# A nanobody against a heavy metal transport protein

The surface this nanobody covers is mostly helical, with small side chains set among a glutamine and arginines. It belongs to a heavy metal transport/detoxification protein from Myxococcota.

Target: MCTTNERREITLDVQGMTCAICAQRVSGALRAVDGVLEVQVQVREGRATVSHSGASTDALIHALERVGYTAAQAA

Starting nanobody: QVQLQESGGGLVQAGGSLRLSCAVSGSTSSVLLTGWYRQAPGKQREFVASILSDGFTFYRDSVKGRFTISRDNAKNTVYLQMNSLKPEDTAVYYCNADARDPYDPDDVVDYWGQGTQVTVSS

Predicted structure:
């Protein structure tokens, strides 16, 4: 098992994120996923940038689905 | 501006309980998400729990069922009830709040408290 100090970044396209409270629900859901270190939300772009160490992309997408948002990894 | 003051930390034996408080002052109506992070020596800061302004809660999986986050709107205070404490819960616990920037409503600003030490002895 590798050490847990590796830091990676993933950007998600998030549909339906149109206001500050929506953005904070997205941010809160993502922050709760194991391995997530920081979340930045770009409301106007409909994107969330996640800094993580070992977080699963599928876990991130599922966390957003549980709070009502569809997301996919951005190119 | 938002100010955060943590309290309630201390030394407790494994299996015990503590309640942390985060008193929120200043521009409290701008606060959207309040929560707790913790950091043990030599480790990265990690999320513990948070509560959205509409009452929705989020928990780290390892604390679900043991920790409860709640808010008292009259006191502008967020609580973290920690039950069944384990030595691995030992850390400095930080209150964190995300608030709407009054000068750019599309921006959110993070605020942090100074932290409160929780030590769980075996």
């Amino acid at each position: 098992m590798c050490t847990t100090n590796e830091r990676r970044e993933i950007t998600l396209d998030v549909q339906g994120m149109t206001c500050a409270i929506c953005a904070q629900r997205v941010s809160g859901a993502l922050r709760a996923v194991d391995g997530v270190l920081e979340v930045q939300v770009q409301v106007r772009e409909g994107r969330a940038t996640v800094s993580h160490s070992g977080a699963s992309t599928d876990a991130l997408i599922h966390a957003l689905e549980r709070v009502g948002y569809t997301a996919a990894q951005a190119a | 501006q938002v100010q955060l003051q943590e309290s309630g930390g201390g030394l407790v034996q494994a299996g015990g309980s503590l309640r942390l408080s985060c008193a929120v002052s200043g521009s409290t109506s701008s606060v959207l998400l309040t929560g707790w992070y913790r950091q043990a020596p030599g480790k990265q800061r990690e999320f513990v729990a948070s509560i959205l302004s509409d009452g929705f809660t989020f928990y780290r999986d390892s604390v679900k069922g043991r920790f409860t986050i709640s808010r008292d709107n009259a006191k502008n205070t967020v609580y973290l009830q920690m039950n069944s404490l384990k030595p691995e819960d030992t850390a400095v616990y930080y209150c964190n709040a995300d608030a709407r920037d009054p000068y750019d409503p599309d921006d959110v600003v993070d605020y942090w408290g100074q932290g409160t030490q929780v030590t769980v002895s075996s």

All structures and binding effects here come from prediction rather than measurement. Numbering is sequential along each chain, not an antibody scheme. Mutations are always in the binder, and each trial builds on the best design so far, the template.

## Trial 1

Q: In CDR1, Leu32 packs against target Ala20 and Gln24; in CDR3, Arg100 grazes that alanine. Does p.Leu32Gly with p.Arg100Ala at least match the template?

A: Yes, it is predicted to surpass it, and becomes the template. Both new residues only brush the target, while binder Pro105 settles against target Ala20 and Val43. Removing bulk may let the loops sit closer.

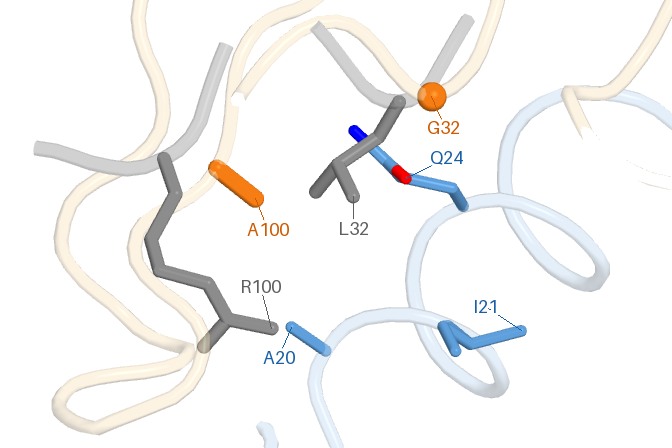
Mutations p.Leu32Gly and p.Arg100Ala near target Ala20, Ile21 and Gln24, with old side chains gray, new ones orange and target residues blue. These views use one predicted model apiece and draw its polar contacts as dashes; the discussion ignores those that don't recur across predictions.

## Trial 2

Q: Ala99 grazes target Gln24, while Asp106 and Asp110 form salt bridges with target Arg44 and Arg31, respectively. What's the verdict on p.Ala99Ser, p.Asp106Tyr and p.Asp110Leu?

A: Favourable: predicted binding improves, and all three carry forward. Both bridges go, but Tyr106 covers target Cys19, Ala20, Val43 and Arg44, and the backbone of binder Gly32 and Leu33 hydrogen-bonds to target Gln24. Ring packing may outweigh exposed charge pairs.

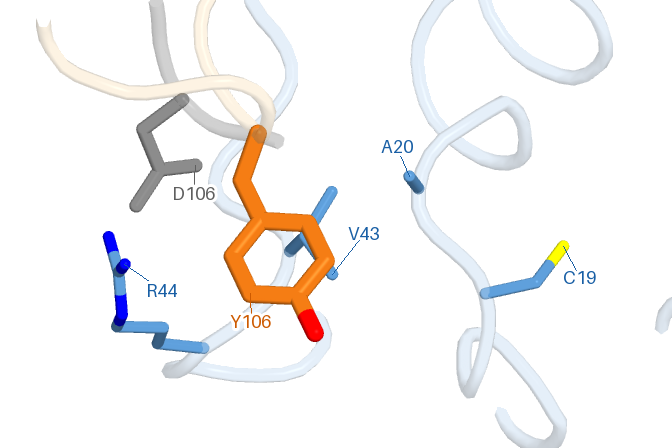
Mutation p.Asp106Tyr by target Cys19, Ala20, Val43 and Arg44, with the old binder overlaid on the new pose.

## Trial 3

Q: Leu33's backbone bonds to target Gln24; Asp98 rests against that glutamine and pairs with target Arg31. Would you expect p.Leu33Tyr with p.Asp98Ile to destabilise the complex?

A: Yes, it is likely much destabilised. Tyr33 keeps the bond and reaches target Gly28, while Ile98 loses the salt bridge. The ring or the branched isoleucine may fit poorly against the helix.

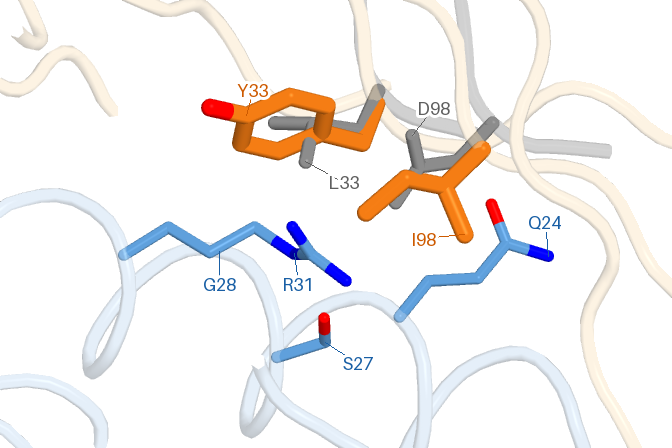
Mutations p.Leu33Tyr and p.Asp98Ile near target Gln24, Gly28 and Arg31.

## Trial 4

Q: Gly32, Asp98 and Val108 all meet target Gln24, with Asp98 also bridging to target Arg31 and Val108 touching target Ala23. Does combining p.Gly32Leu, p.Asp98Glu and p.Val108Ile clear the template's bar?

A: No, it is predicted to fall far short. Glu98 hydrogen-bonds to target Gln24 but loses the bridge, and binder positions 32 and 33 lose their backbone bonds. The restored leucine plausibly holds CDR1 away.

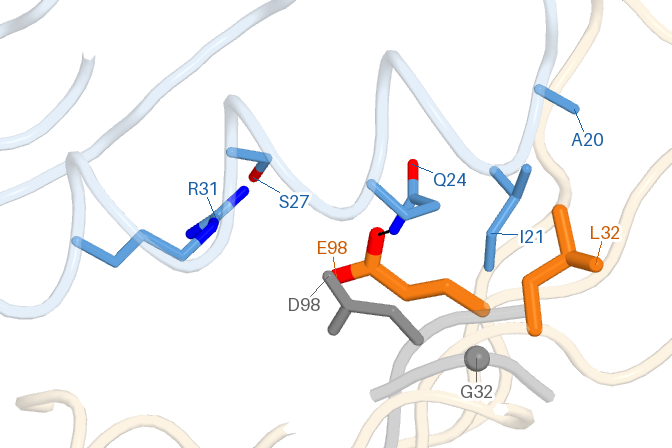
Mutations p.Asp98Glu and p.Gly32Leu near target Ala20, Gln24 and Arg31.

## Trial 5

Q: Ser99 and Leu110 only brush target Gln24 and Arg31, respectively. How do p.Ser99Phe and p.Leu110Ser fare?

A: Unfavourably, with weaker predicted binding. Phe99 gains nothing, Ser110 loses touch, and binder Gly32 gives up its backbone bond. The ring may disturb neighbouring loops.

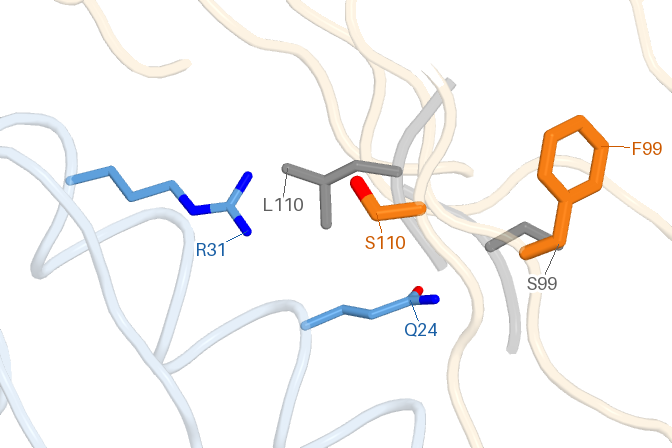
Mutations p.Leu110Ser and p.Ser99Phe near target Gln24 and Arg31.

## Trial 6

Q: Ser30 and Leu33 bond to target Gln24 through their backbones, and Tyr106 covers the patch around target Ala20. Would p.Ser30Asn, p.Leu33Met and p.Tyr106Met destabilise the complex?

A: Yes, that is the prediction. Both bonds disappear, and Met106 misses target Ala20. Either the CDR1 changes or the missing ring could be responsible.

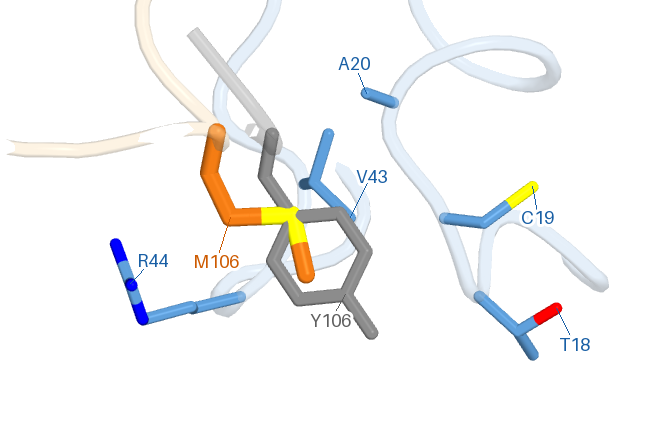
Mutation p.Tyr106Met by target Cys19, Ala20, Val43 and Arg44.

## Trial 7

Q: Ser30 bonds to target Gln24, which Ala100 grazes; in CDR2, Phe58 lies across target Gly28, Ala29, Ala32 and Val67. Do p.Ser30Asn, p.Phe58Tyr and p.Ala100His keep pace with the template?

A: No, predicted binding is far weaker. Tyr58 bonds to the backbone of target Arg25 but leaves target Ala32 and Val67. His100 bonds to target Gln24, which loses its CDR1 backbone partners. The new hydrogen bonds seem to displace a better arrangement.

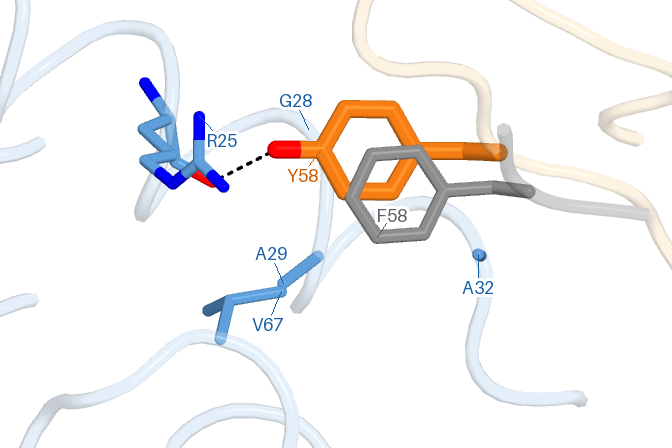
Mutation p.Phe58Tyr among target Arg25, Gly28, Ala29, Ala32 and Val67.

## Trial 8

Q: Gly32's backbone bonds to target Gln24, and Leu110 skims target Arg31. What's the verdict on p.Gly32Arg with p.Leu110Asp?

A: Unfavourable, with weaker modelled binding. Asp110 restores its salt bridge and Arg32 lies against target Ala20, Ile21 and Gln24, but binder positions 32 and 33 lose their backbone bonds. As with leucine, a side chain at 32 probably obstructs close approach.

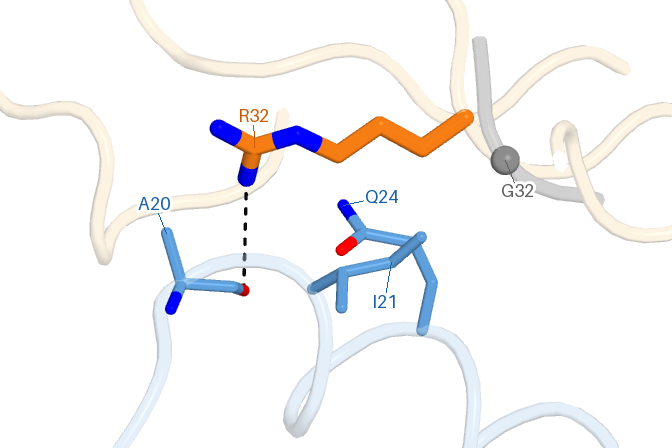
Mutation p.Gly32Arg near target Ala20, Ile21 and Gln24.

## Trial 9

Q: Asp98 pairs with target Arg31, and Tyr106 covers target Cys19, Ala20, Val43 and Arg44. Would you expect p.Asp98Ser with p.Tyr106Phe to destabilise the complex?

A: No, stability likely stays about the same, and the template stands. Ser98 hydrogen-bonds to target Gln24, and Phe106 keeps the patch apart from target Ala20. Both salt bridge and tyrosine hydroxyl appear dispensable.

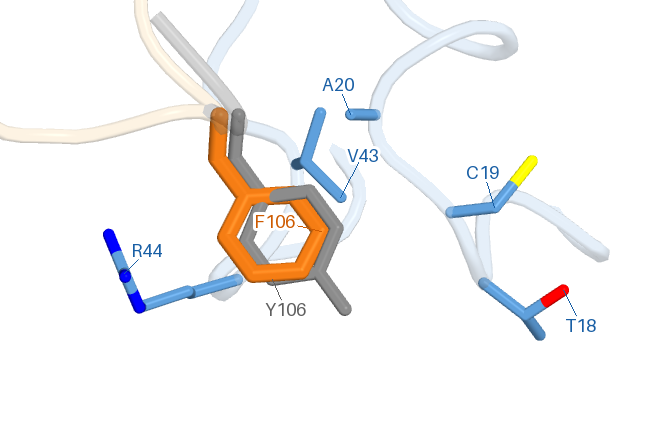
Mutation p.Tyr106Phe by target Cys19, Ala20, Val43 and Arg44.

## Trial 10

Q: Asp98 pairs with target Arg31, Ser99 grazes target Gln24, and Asp101 has no steady contact. Do p.Asp98Glu, p.Ser99Ala and p.Asp101Ser clear the bar?

A: Yes, they are predicted to roughly match the template, without replacing it. Glu98 keeps the bridge and bonds to target Ser27. Glutamate seems tolerable, strengthening the suspicion against Leu32 in trial 4.

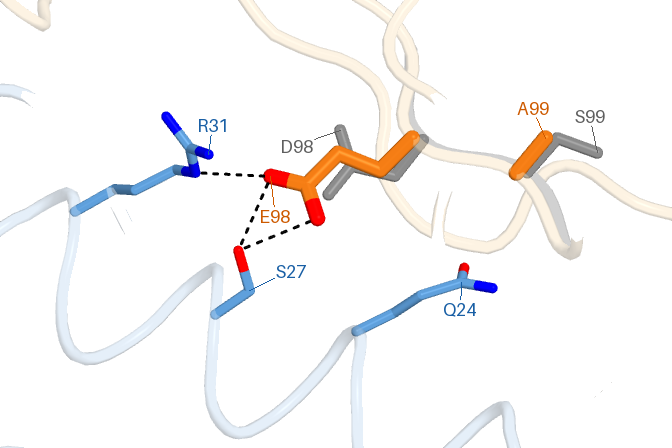
Mutations p.Asp98Glu and p.Ser99Ala near target Gln24, Ser27 and Arg31.

## Trial 11

Q: Asp98 meets target Gln24 and Arg31, Asp101 has no lasting partner, and Val108 touches target Ala23 and Gln24. What about p.Asp98Leu, p.Asp101Ser and p.Val108Ile?

A: Favourable: computed binding improves, giving a new template. Leu98 rests against target Gln24 without the bridge, and the longer Ile108 also reaches target Val41. Added nonpolar packing is the likely gain. Losing the bridge alone therefore hardly explains trial 3.

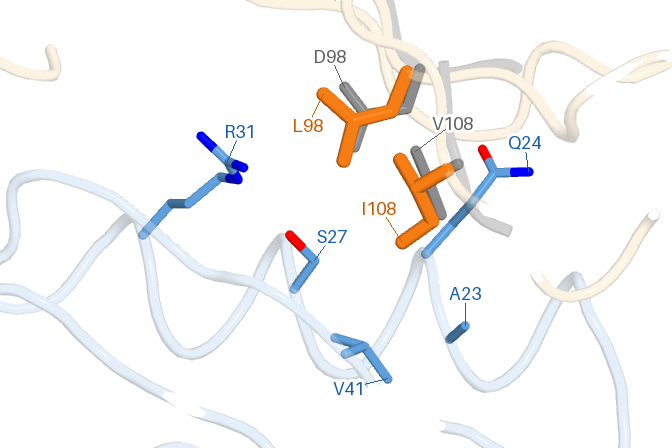
Mutations p.Val108Ile and p.Asp98Leu near target Ala23, Gln24, Arg31 and Val41.

## Trial 12

Q: Leu52 lies against target Arg25, and Ser99 brushes target Gln24. Would p.Leu52Trp with p.Ser99Asn destabilise the complex?

A: Yes, severely, by prediction. Trp52 reaches target Val67, while binder Phe58 loses target Gly28, Ala29 and Val67. The large indole probably crowds that ring out, though Asn99 may contribute.

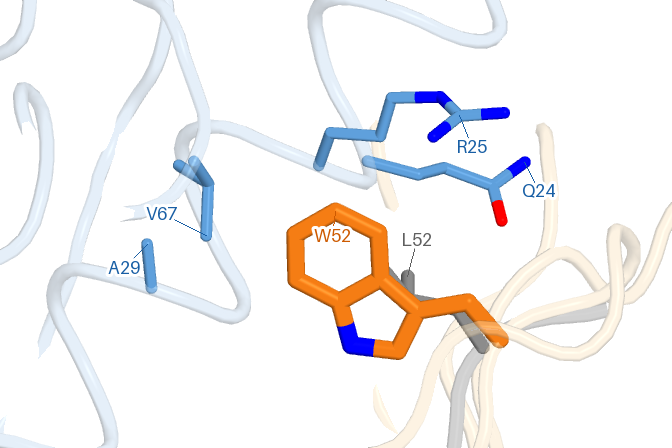
Mutation p.Leu52Trp near target Gln24, Arg25, Ala29 and Val67.

## Trial 13

Q: Neither Ser53 nor Val109 steadily touches the target. Do p.Ser53Val and p.Val109Thr hold the template's level?

A: Yes, they are expected to roughly match it, so it stays. Neither new residue engages the target, which probably explains the indifference.

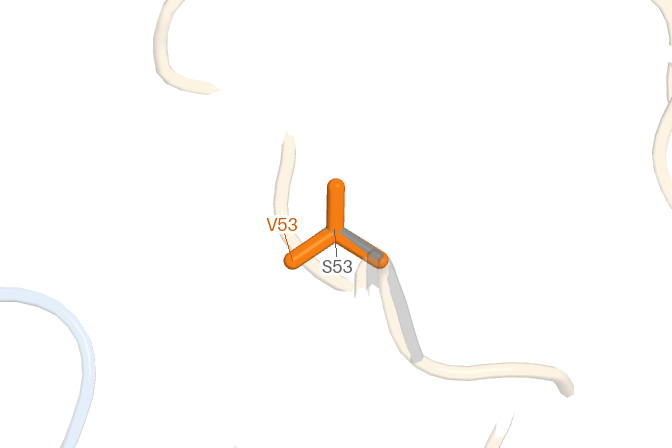
Mutation p.Ser53Val, with no target residue close enough to draw.

## Trial 14

Q: Thr57, like Ser53, lacks a steady target contact. What's the verdict on p.Ser53Val with p.Thr57Ile?

A: Neutral: predicted binding is essentially unchanged, and neither is kept. The added nonpolar groups find nothing on the target to pack against.

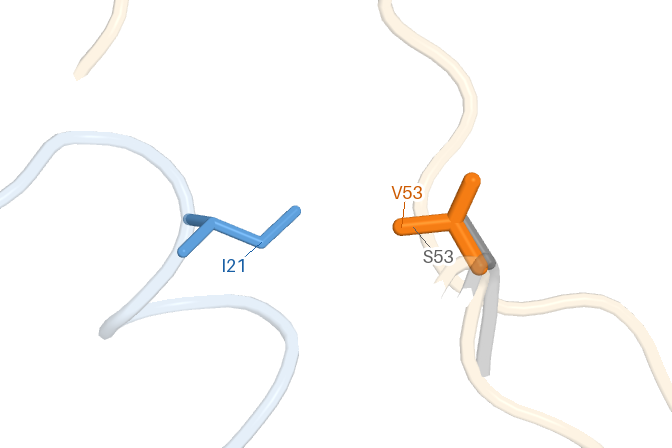
Mutation p.Ser53Val with target Ile21.

## Trial 15

Q: Ser30's backbone bonds to target Gln24, and Ile108 contacts target Ala23, Gln24 and Val41. Would you expect p.Ser30Leu with p.Ile108Val to destabilise the complex?

A: Yes, it is likely destabilised. Leu30 keeps its bond, but Val108 trades those contacts for target Ala20, and binder Arg60 loses its salt bridge to target Asp34. Isoleucine's reach seems to matter, though Leu30 may share the blame.

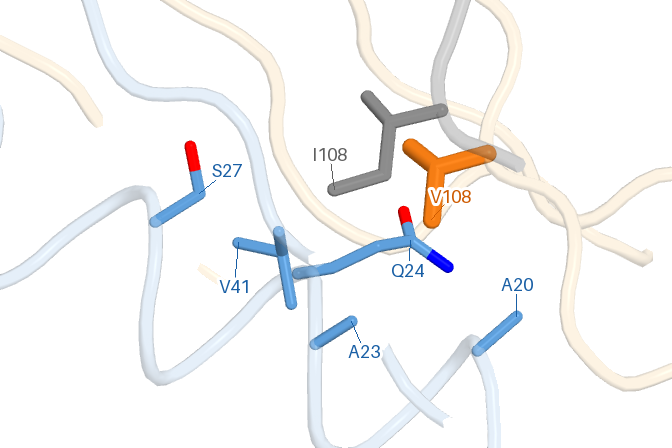
Mutation p.Ile108Val near target Ala20, Ala23, Gln24 and Val41.

## Trial 16

Q: Phe56 packs against target Val67; Ser53 and Asn96 have no steady partners. Do p.Ser53Val, p.Phe56Leu and p.Asn96Ser clear the bar?

A: Yes, they roughly match the template in prediction, without displacing it. Leu56 only skims target Arg25 and Val67, and binder Arg60 loses its bridge, suggesting that neither ring nor bridge is essential.

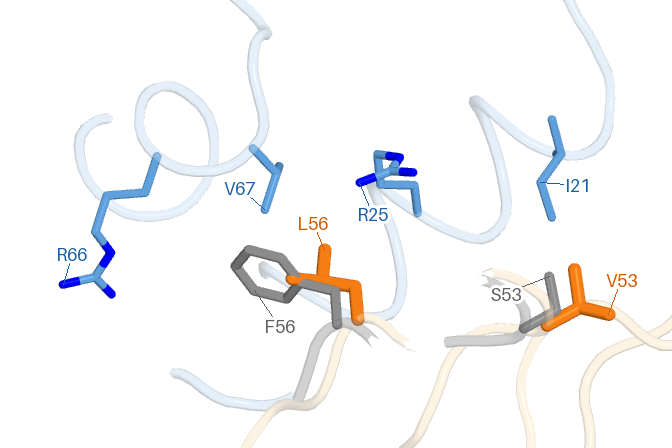
Mutations p.Phe56Leu and p.Ser53Val near target Ile21, Arg25, Arg66 and Val67.

## What this target wants

The best design comes from trial 11 and combines the mutations of trials 1, 2 and 11. It is predicted to bind far better than the start, with a confidently modelled interface.

Final nanobody: QVQLQESGGGLVQAGGSLRLSCAVSGSTSSVGLTGWYRQAPGKQREFVASILSDGFTFYRDSVKGRFTISRDNAKNTVYLQMNSLKPEDTAVYYCNALSASPYDPYDIVLYWGQGTQVTVSS

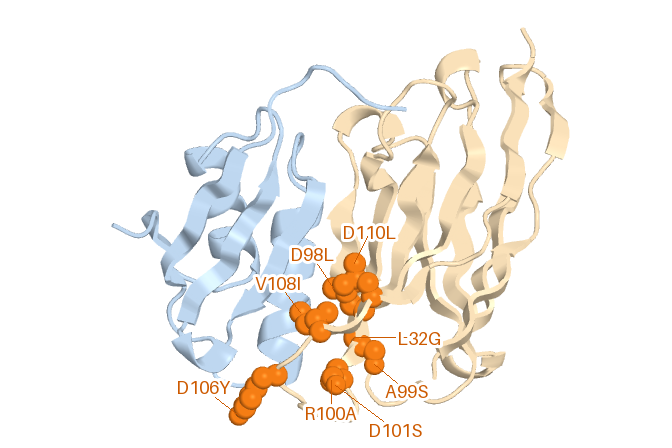
The final complex, target pale blue and binder pale orange, with side chains changed from the start as orange spheres.

The predictions favour a CDR1 that offers its backbone to target Gln24, through Ser30 and Gly32. In CDR2, they favour Phe58 lying across target Gly28, Ala29, Ala32 and Val67, with modestly sized Leu52 against target Arg25. In CDR3, they favour Leu98 on target Gln24, an aromatic ring at 106 over target Cys19, Val43 and Arg44, and Ile108 reaching target Val41.

Salt bridges remain from binder Asp54, Arg60 and Asp104 to target Arg25, Asp34 and Arg44, respectively, but pairing with target Arg31 appears optional. The predictions discourage bulk at binder positions 32, 33, 52, 99 and 100, replacing Ser30, and a hydroxyl on Phe58. Since mutations came in groups, each single-position preference remains an inference.